Student: The target is the ribonuclease VapC from Actinomycetes: MRQEQFLVDASALVRLTRDDTAIEMWGRQLTAGLLAVCPVTELEILYSARSPAHRDELRTLLREAFTGVLVPDRVWERAADVQAAMTDRGTHRSAGPVDLLVAACAELLDLTLLHYDADFDAVAVVTGQRTRWLAEPGSIA

The starting nanobody, numbered sequentially, is: QVQLVESGGGLVQVGGSLRLSCVVSGSISAIIFMGWYRQAPGKRREMVADIFIDGSIKYAGSVKGRFTISRDNAKKTSYLQMNNVKPEDTGVYYCRLFGRNDYWGQGTQVTVSS

Modelled complex:
């Protein structure tokens, strides 16, 4: 049996790098290599760097502490299909383009999407993909 | 191999100050935070202060305003400045380095006397 693997969205990743409770809850999965990060999220995290040295620290964290995955070829097509389906339901403004790409990465790779952002609940209504809140909504900052 | 060595513990009078240091040796991988934890006799080890890779800092409510955590990346050193110490600050203080791995120091005793 395979252990469950997660694709970590920026909303969860930020908290894993700054919140003791999140680390206590997920630290075992991190050290076991079960928390993956895709390039879309890597770009999103590195956007927040305050200096070249800080960027290097963040890049080292992303590449060495987390498990890297590649963006599947069909991610753009799938993200567009999901956006169209959300539009049919009137919920398309609930998830931005980056969220759609990350959700599509997780879905196409068959990884549970680990997040702390209710927007992914709206995505999952359309896709049926597995999602997991990092912690109870509102329980961490 | 990675080692964390605490120093600066000892006896301090109520209201006094003490500075703890933690030197990291060895080749380390990615770090999420460096921190200080303490354990009083008969109690669980508790967080005192963590300084995260993004520079954000968290303190236990019981030490906020009295203790200050800092780090010197060039020296691979973490500091805990303890001011206005109280009897309840007595315990063994441990340095922690968490990321891909979870490393702990051996601990240094702090005893606050009246």
């Amino acid at each position: 049996m395979r252990q469950e693997q997660f694709l970590v969205d920026a909303s969860a990743l930020v908290r894993l790098t700054r919140d003791d409770t999140a680390i206590e809850m997920w630290g075992r999965q991190l050290t076991a290599g079960l928390l993956a990060v895709c390039p879309v999220t890597e770009l999103e995290i590195l956007y927040s760097a305050r200096s070249p040295a800080h960027r290097d620290e963040l890049r080292t964290l992303l590449r060495e502490a987390f498990t890297g995955v590649l963006v599947p070829d069909r991610v753009w097509e799938r993200a567009a299909d999901v956006q169209a389906a959300m539009t049919d339901r009137g919920t398309h403004r609930s998830a931005g383009p980056v969220d759609l790409l990350v959700a599509a990465c997780a879905e196409l790779l068959d990884l549970t999407l680990l997040h702390y952002d209710a927007d992914f609940d709206a995505v999952a209504v359309v896709t049926g993909q597995r999602t997991r809140w990092l912690a109870e909504p509102g329980s961490i900052a | 191999q990675v080692q964390l060595v605490e120093s600066g513990g000892g006896l301090v009078q109520v209201g006094g100050s003490l500075r703890l240091s933690c030197v990291v040796s060895g080749s380390i991988s990615a770090i999420i935070f460096m921190g200080w934890y303490r354990q009083a006799p008969g109690k669980r080890r508790e967080m005192v202060a963590d300084i995260f890779i993004d520079g954000s800092i968290k303190y236990a409510g019981s030490v906020k305003g009295r203790f200050t955590i800092s780090r010197d990346n060039a020296k691979k050193t973490s500091y805990l400045q303890m001011n206005n110490v109280k009897p309840e600050d007595t315990g063994v203080y441990y340095c922690r380095l968490f990321g891909r791995n979870d490393y702990w120091g051996q601990g240094t005793q702090v005893t606050v006397s009246s």

Tutor: All structures and mutation effects here come from computational prediction, not from measurement.

Student: What does S29T/I53V do to the nanobody?

Tutor: It is predicted to bind better and becomes the parent sequence. The starting design has no reliable placement on the target. Now Val53 in CDR2 packs against the target's Thr17, Glu57 and Leu58 and makes a backbone hydrogen bond to its His54, while Thr29 in CDR1 grazes target Thr60 and Glu64. Valine makes more contact, but neither mutation can take the credit alone.

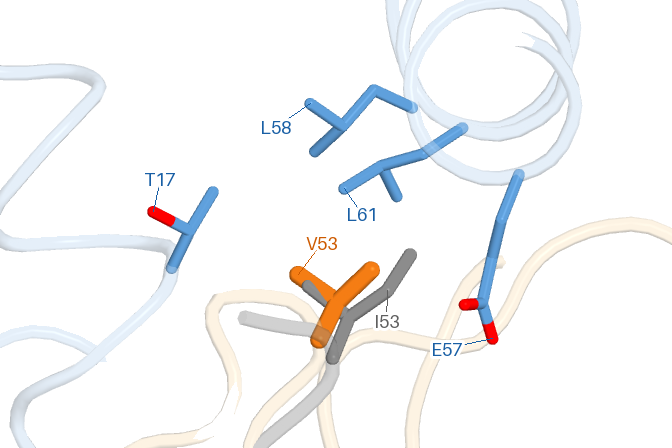
I53V near target Thr17, Glu57, Leu58 and Leu61, with the old side chain gray, the new one orange and target residues blue. Dashes in these pictures mark polar contacts in a single prediction; a bond that most other predictions lack is treated as absent in the text.

Student: How about R100P, in CDR3?

Tutor: That ranks lower. Arg100 packs against the target's Ala65, whereas the proline variant has no dependable pose. Proline removes a positive charge and restricts the backbone, which this parent sequence may tolerate poorly.

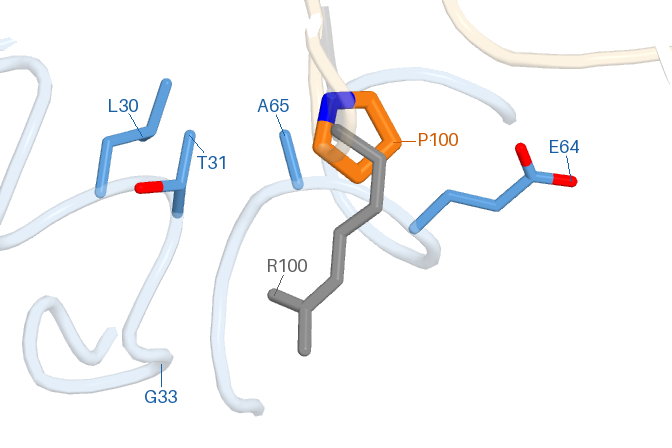
R100P beside target Leu30, Thr31, Glu64 and Ala65.

Student: And A30E/S56R?

Tutor: The pair is predicted to weaken binding greatly. Ala30 in CDR1 nestles against target Leu61, Glu64 and Ala65, while Ser56 in CDR2 only brushes target Arg18. Each replacement would bring a larger side chain toward a like charge, which could explain why the variant finds no clear pose.

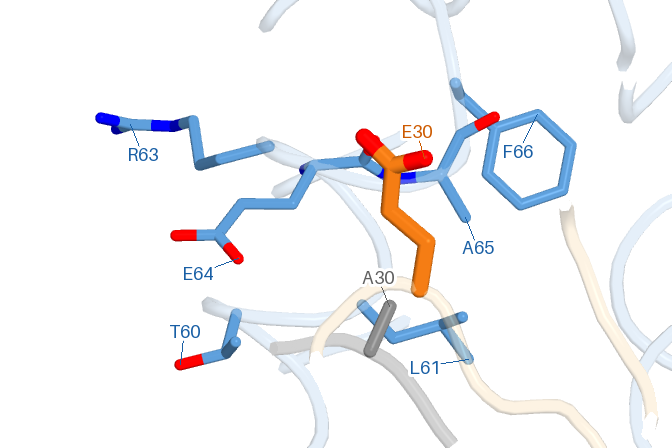
A30E overlaid on the parent's pose, near target Leu61, Glu64 and Ala65.

Student: What happens with T29N/F52Y/S56I?

Tutor: It ranks far lower, and its placement is uncertain. Thr29 and Ser56 make only light contact, but Phe52 in CDR2 lies across the target's Thr17, Arg18, Asp19 and Asp20. Tyrosine's extra hydroxyl might fit badly there, though either accompanying mutation could be responsible.

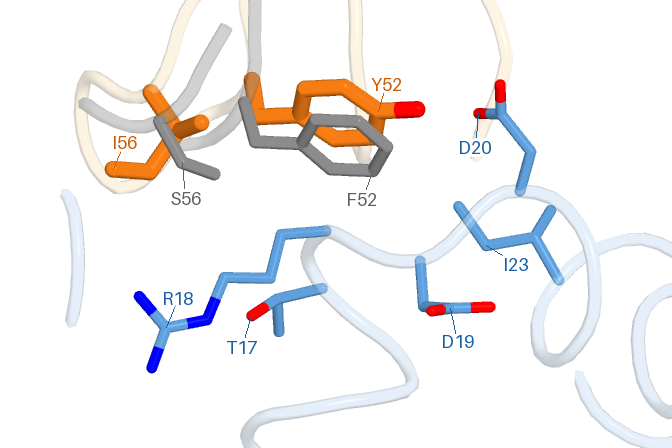
F52Y and S56I with target Thr17, Arg18, Asp19, Asp20 and Ile23.

Student: What about I31K/F33I/F52L?

Tutor: This variant is predicted to bind much worse, with no settled pose. In the parent sequence, Ile31 skims target Leu61, Phe33 rests on target Ile23, and Phe52 covers the target's stretch from Thr17 to Asp20. Removing both rings while putting a charge near a leucine plausibly spoils the packing.

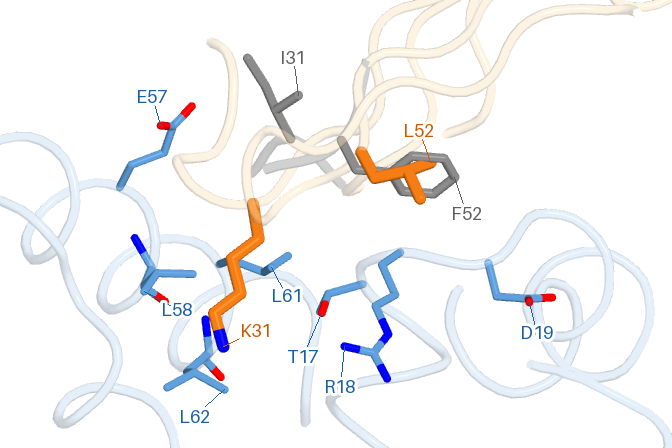
F52L and I31K overlaid on the parent's pose, near target Thr17, Arg18, Asp19 and Leu61.

Student: How does D54E/S56F fare?

Tutor: It ranks much lower. The nanobody's Asp54 has a backbone hydrogen bond to target Arg50, and Ser56 sits at the edge of target Arg18. The variant cannot be placed reliably. Glutamate keeps the charge, so added bulk or altered CDR2 shape is a possible cause.

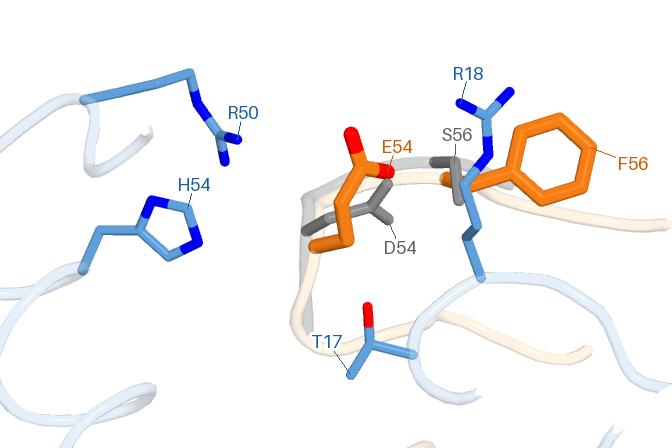
D54E and S56F near target Thr17, Arg18, Arg50 and His54.

Student: And D50E by itself?

Tutor: It is predicted to weaken binding, and the pose becomes uncertain. Asp50 in CDR2 already lies close to the target's Asp20, another negative charge. Glutamate retains that mismatch, and its longer reach may aggravate it.

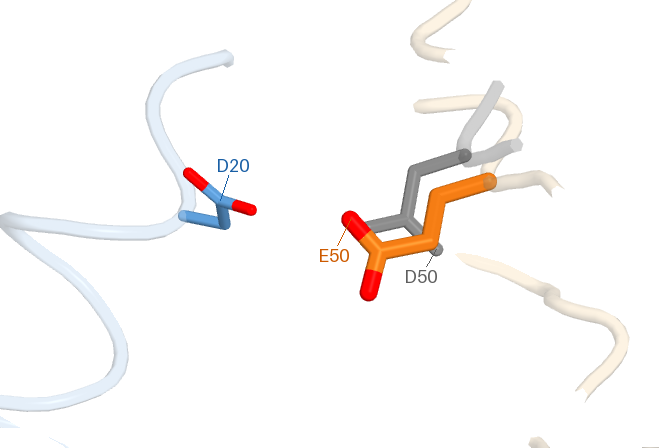
D50E beside target Asp20.

Student: What does A30Q/S56Y give?

Tutor: A far lower rank and no convincing placement. Both replacements are neutral, so charge repulsion cannot explain this one. Glutamine may be too large where Ala30 meets target Leu61, Glu64 and Ala65, although tyrosine near target Arg18 could also be the problem.

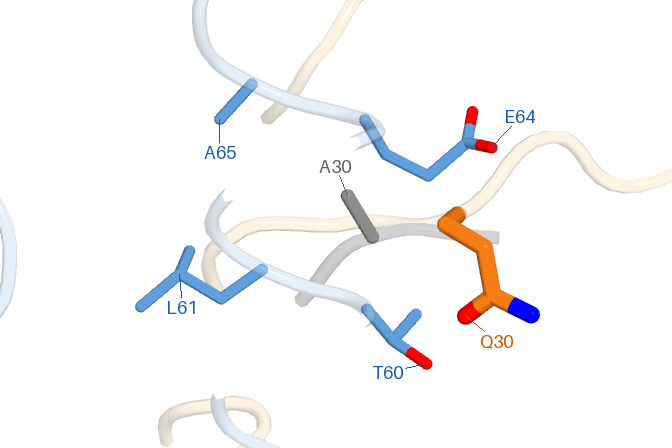
A30Q near target Thr60, Leu61, Glu64 and Ala65.

Student: What about T29S/A30S/V53I?

Tutor: That is predicted to bind far worse, without a reliable pose. Position 29 loses a methyl group near target Thr60 and Glu64, position 30 gains a hydroxyl against target Leu61 and Ala65, and position 53 grows beside target Thr17, Glu57 and Leu58. These changes are modest, and the contacts don't reveal which matters.

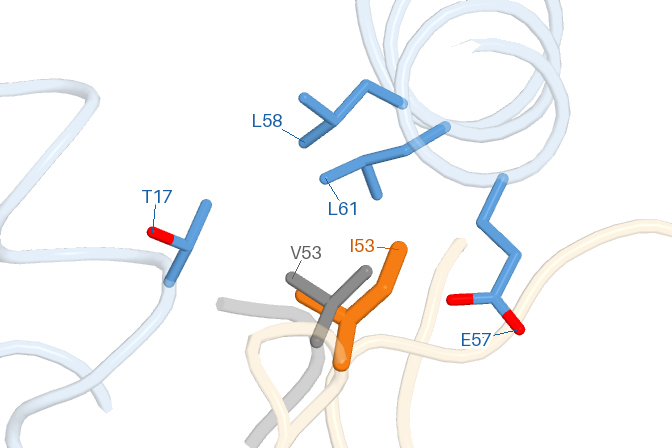
V53I among target Thr17, Glu57, Leu58 and Leu61.

Student: How does F33M, in CDR1, compare?

Tutor: It is predicted to strengthen binding and becomes the parent sequence. Methionine packs on target Ile23, as phenylalanine does, and the nanobody's Phe52 now reaches Ile23 too. Meanwhile Ile32 loses that contact, and Val53 loses target Leu58 and its hydrogen bond to target His54. A slimmer, flexible hydrophobic side chain may let Phe52 settle more closely.

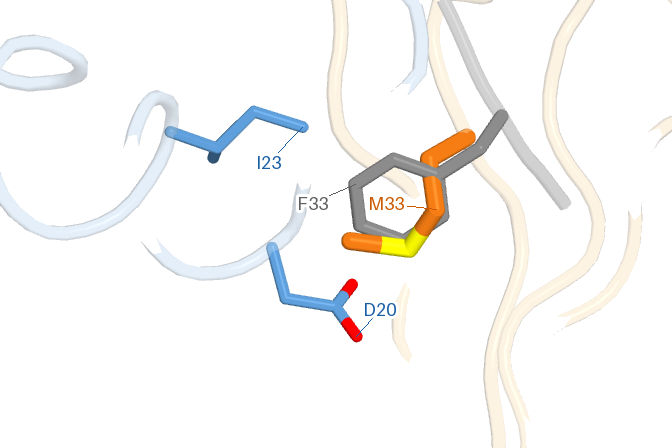
F33M near target Asp20 and Ile23.

Student: What happens with M33G/S56T/R96K?

Tutor: The variant ranks far lower and has no clear placement. Glycine removes the side chain that packs on target Ile23. Lysine is shorter than CDR3's Arg96 and may not preserve its salt bridge to target Glu24, while threonine adds a branch near target Arg18. Any of these could contribute.

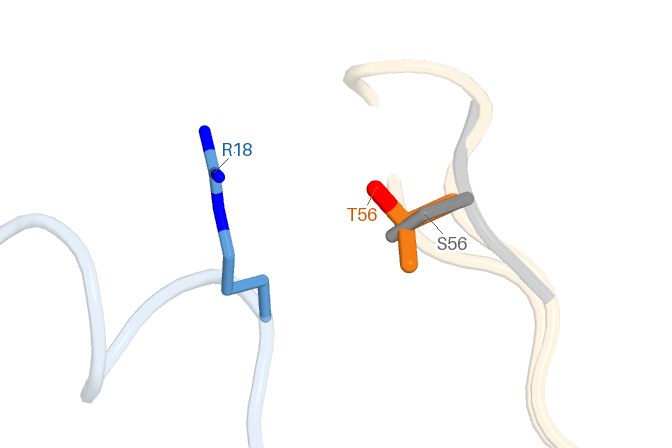
S56T overlaid on the parent's pose, beside target Arg18.

Student: And I32P/R96F?

Tutor: Binding is predicted to weaken sharply, with no trustworthy pose. Ile32 in CDR1 packs against the target's Thr17, Leu30 and Leu61, a largely hydrophobic patch that proline would probably fill less well. Phenylalanine also cannot replace Arg96's salt bridge to target Glu24, so there are two plausible causes.

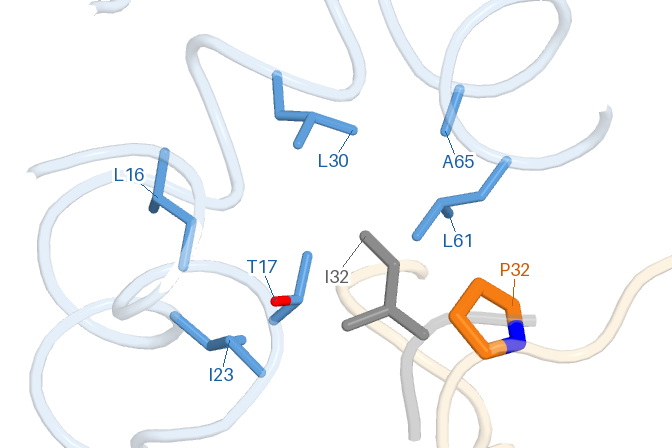
I32P overlaid on the parent's pose, near target Thr17, Ile23, Leu30 and Leu61.

Student: What does N101F do in CDR3?

Tutor: It ranks about the same, so the parent sequence stays. Asparagine and phenylalanine both merely graze target Thr31, suggesting that the ring finds little to pack against. Elsewhere, Arg100 gains packing on target Ala65 while Ile32 loses target Leu30.

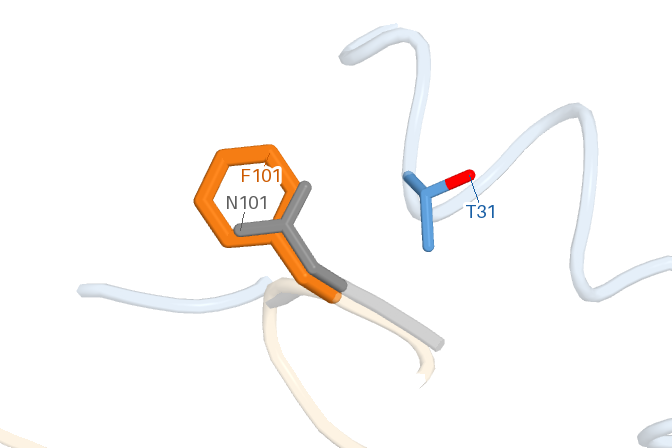
N101F beside target Thr31.

Student: How about R100K/N101Y?

Tutor: Predicted binding is essentially unchanged, and neither mutation is kept. Arg100 lightly touches target Leu30, Thr31, Gly33, Glu64 and Ala65; lysine keeps the charge and packs on Ala65. Tyr101 still only brushes Thr31. Val53 gains target Leu58, and Phe98 picks up target Leu30 as Ile32 loses it, apparently an even trade.

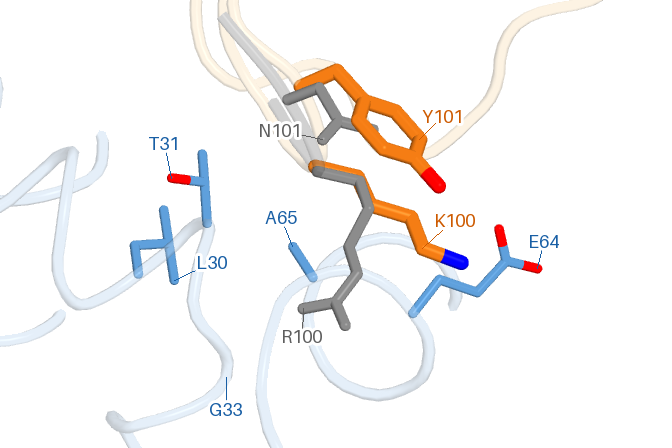
R100K and N101Y near target Leu30, Thr31, Glu64 and Ala65.

Student: And F52H/D102T?

Tutor: That is predicted to bind worse. His52 hydrogen-bonds to target Asp20 and the backbone of Thr17, but packs only on Thr17 and Arg18, giving up Phe52's packing on Asp19, Asp20 and Ile23. Thr102 loses aspartate's slight contact with target Thr31. Other contacts shift both ways, with Met33 leaving target Ile23 and Phe98 leaving Thr31. The new hydrogen bonds may not repay the lost packing, though D102T could contribute.

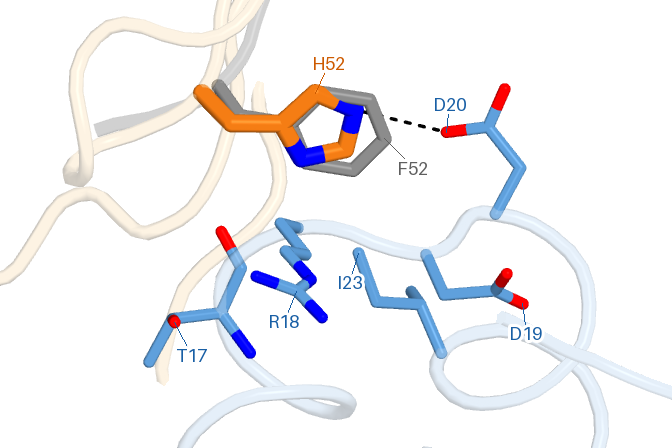
F52H near target Thr17, Arg18, Asp19, Asp20 and Ile23.

Student: What about D50E/F52E/R96K?

Tutor: It ranks much lower, and no pose is dependable. Asp50 already presses against target Asp20, and replacing Phe52 with glutamate would trade broad packing for more negative charge near target Asp19 and Asp20. Repulsion seems likely, and Arg96's salt bridge to target Glu24 may suffer too.

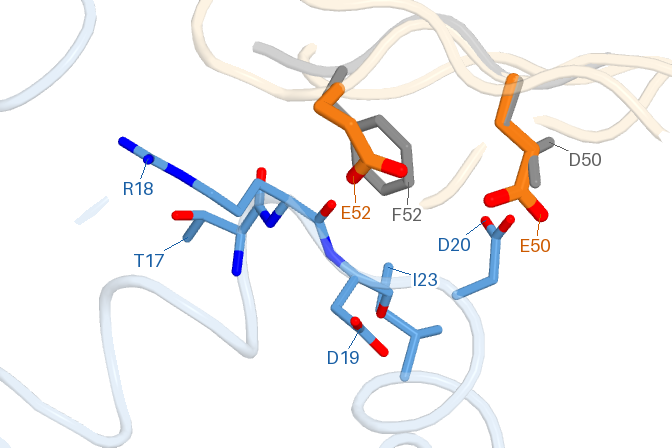
F52E and D50E overlaid on the parent's pose, near target Arg18, Asp19, Asp20 and Ile23.

Student: How does R100L fare?

Tutor: It is predicted to bind far worse. Leucine packs on target Glu64 and Ala65, which arginine only skims. However, Ile32 leaves target Thr17 and Leu30 for Ile23, while Val53 regains target Leu58 and the backbone hydrogen bond to His54. Displacing Ile32 may be costly, but the contacts don't fully explain so large a drop.

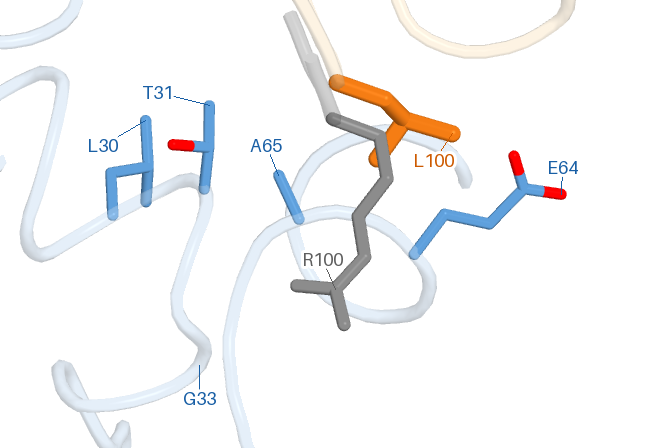
R100L beside target Leu30, Thr31, Glu64 and Ala65.

Student: And I28V/V53I/R100P?

Tutor: This ranks higher and becomes the parent sequence. Position 28 in CDR1 has no steady target contact either way. Ile53 packs on target Glu57 and Leu61, where valine meets Thr17 and Leu61. Pro100 replaces arginine's glancing contacts with packing on target Glu64 and Ala65, and the nanobody's Ala30 gains packing on target Thr60 and a backbone hydrogen bond to Glu64. R100P alone ranks lower in the earlier parent, so its effect may depend on the surrounding sequence; no single mutation can be credited.

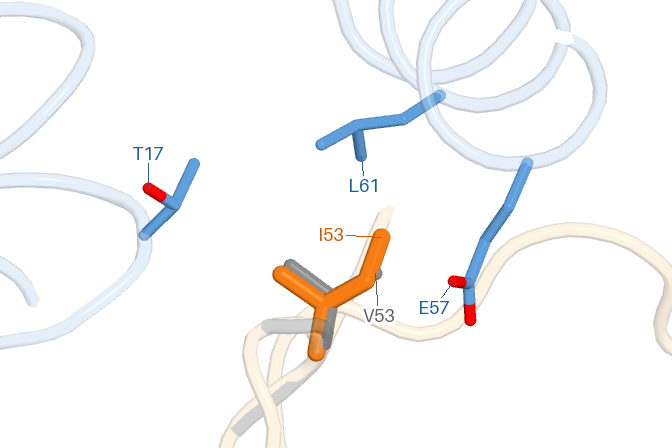
V53I near target Thr17, Glu57 and Leu61.

Student: Which design is best overall?

Tutor: That one, carrying I28V/S29T/F33M/R100P relative to the start, with position 53 back to isoleucine. It is predicted to bind far better than the starting nanobody, although confidence in its interface is only moderate.

Its sequence is: QVQLVESGGGLVQVGGSLRLSCVVSGSVTAIIMMGWYRQAPGKRREMVADIFIDGSIKYAGSVKGRFTISRDNAKKTSYLQMNNVKPEDTGVYYCRLFGPNDYWGQGTQVTVSS

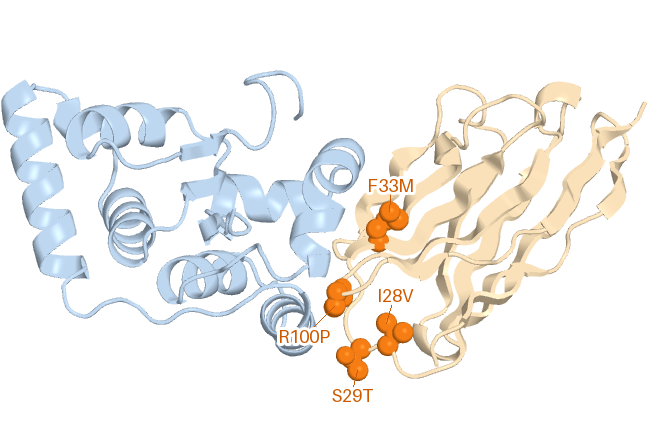
The whole final complex, with the target pale blue, the nanobody pale orange and side chains that differ from the start as orange spheres.

Student: So what does this target want from a binder?

Tutor: The predictions favor close, mostly hydrophobic packing on its helices and an adjoining loop. In CDR1, Thr29 hydrogen-bonds to target Glu64, and small Ala30 fits against Thr60 and Glu64. Branched Ile32 covers target Thr17, Leu30 and Leu61, while flexible Met33, the only gain isolated to one mutation, meets Ile23.

In CDR2, they favor a nonpolar ring at 52, spanning target Thr17 to Asp20 and Ile23, and valine or isoleucine at 53, near target Leu61. In CDR3, Phe98 packs on target Ile23, Gly27 and Thr31, and Pro100, in this sequence context, on Glu64 and Ala65. Aromatics at 101 offer no evident gain.

They disfavor glutamate at 50, near target Asp20, and leucine at 100. Enlarging 30 or 56 and replacing Ile32, Phe52 or Arg96 also look risky, though those changes appear only alongside other mutations.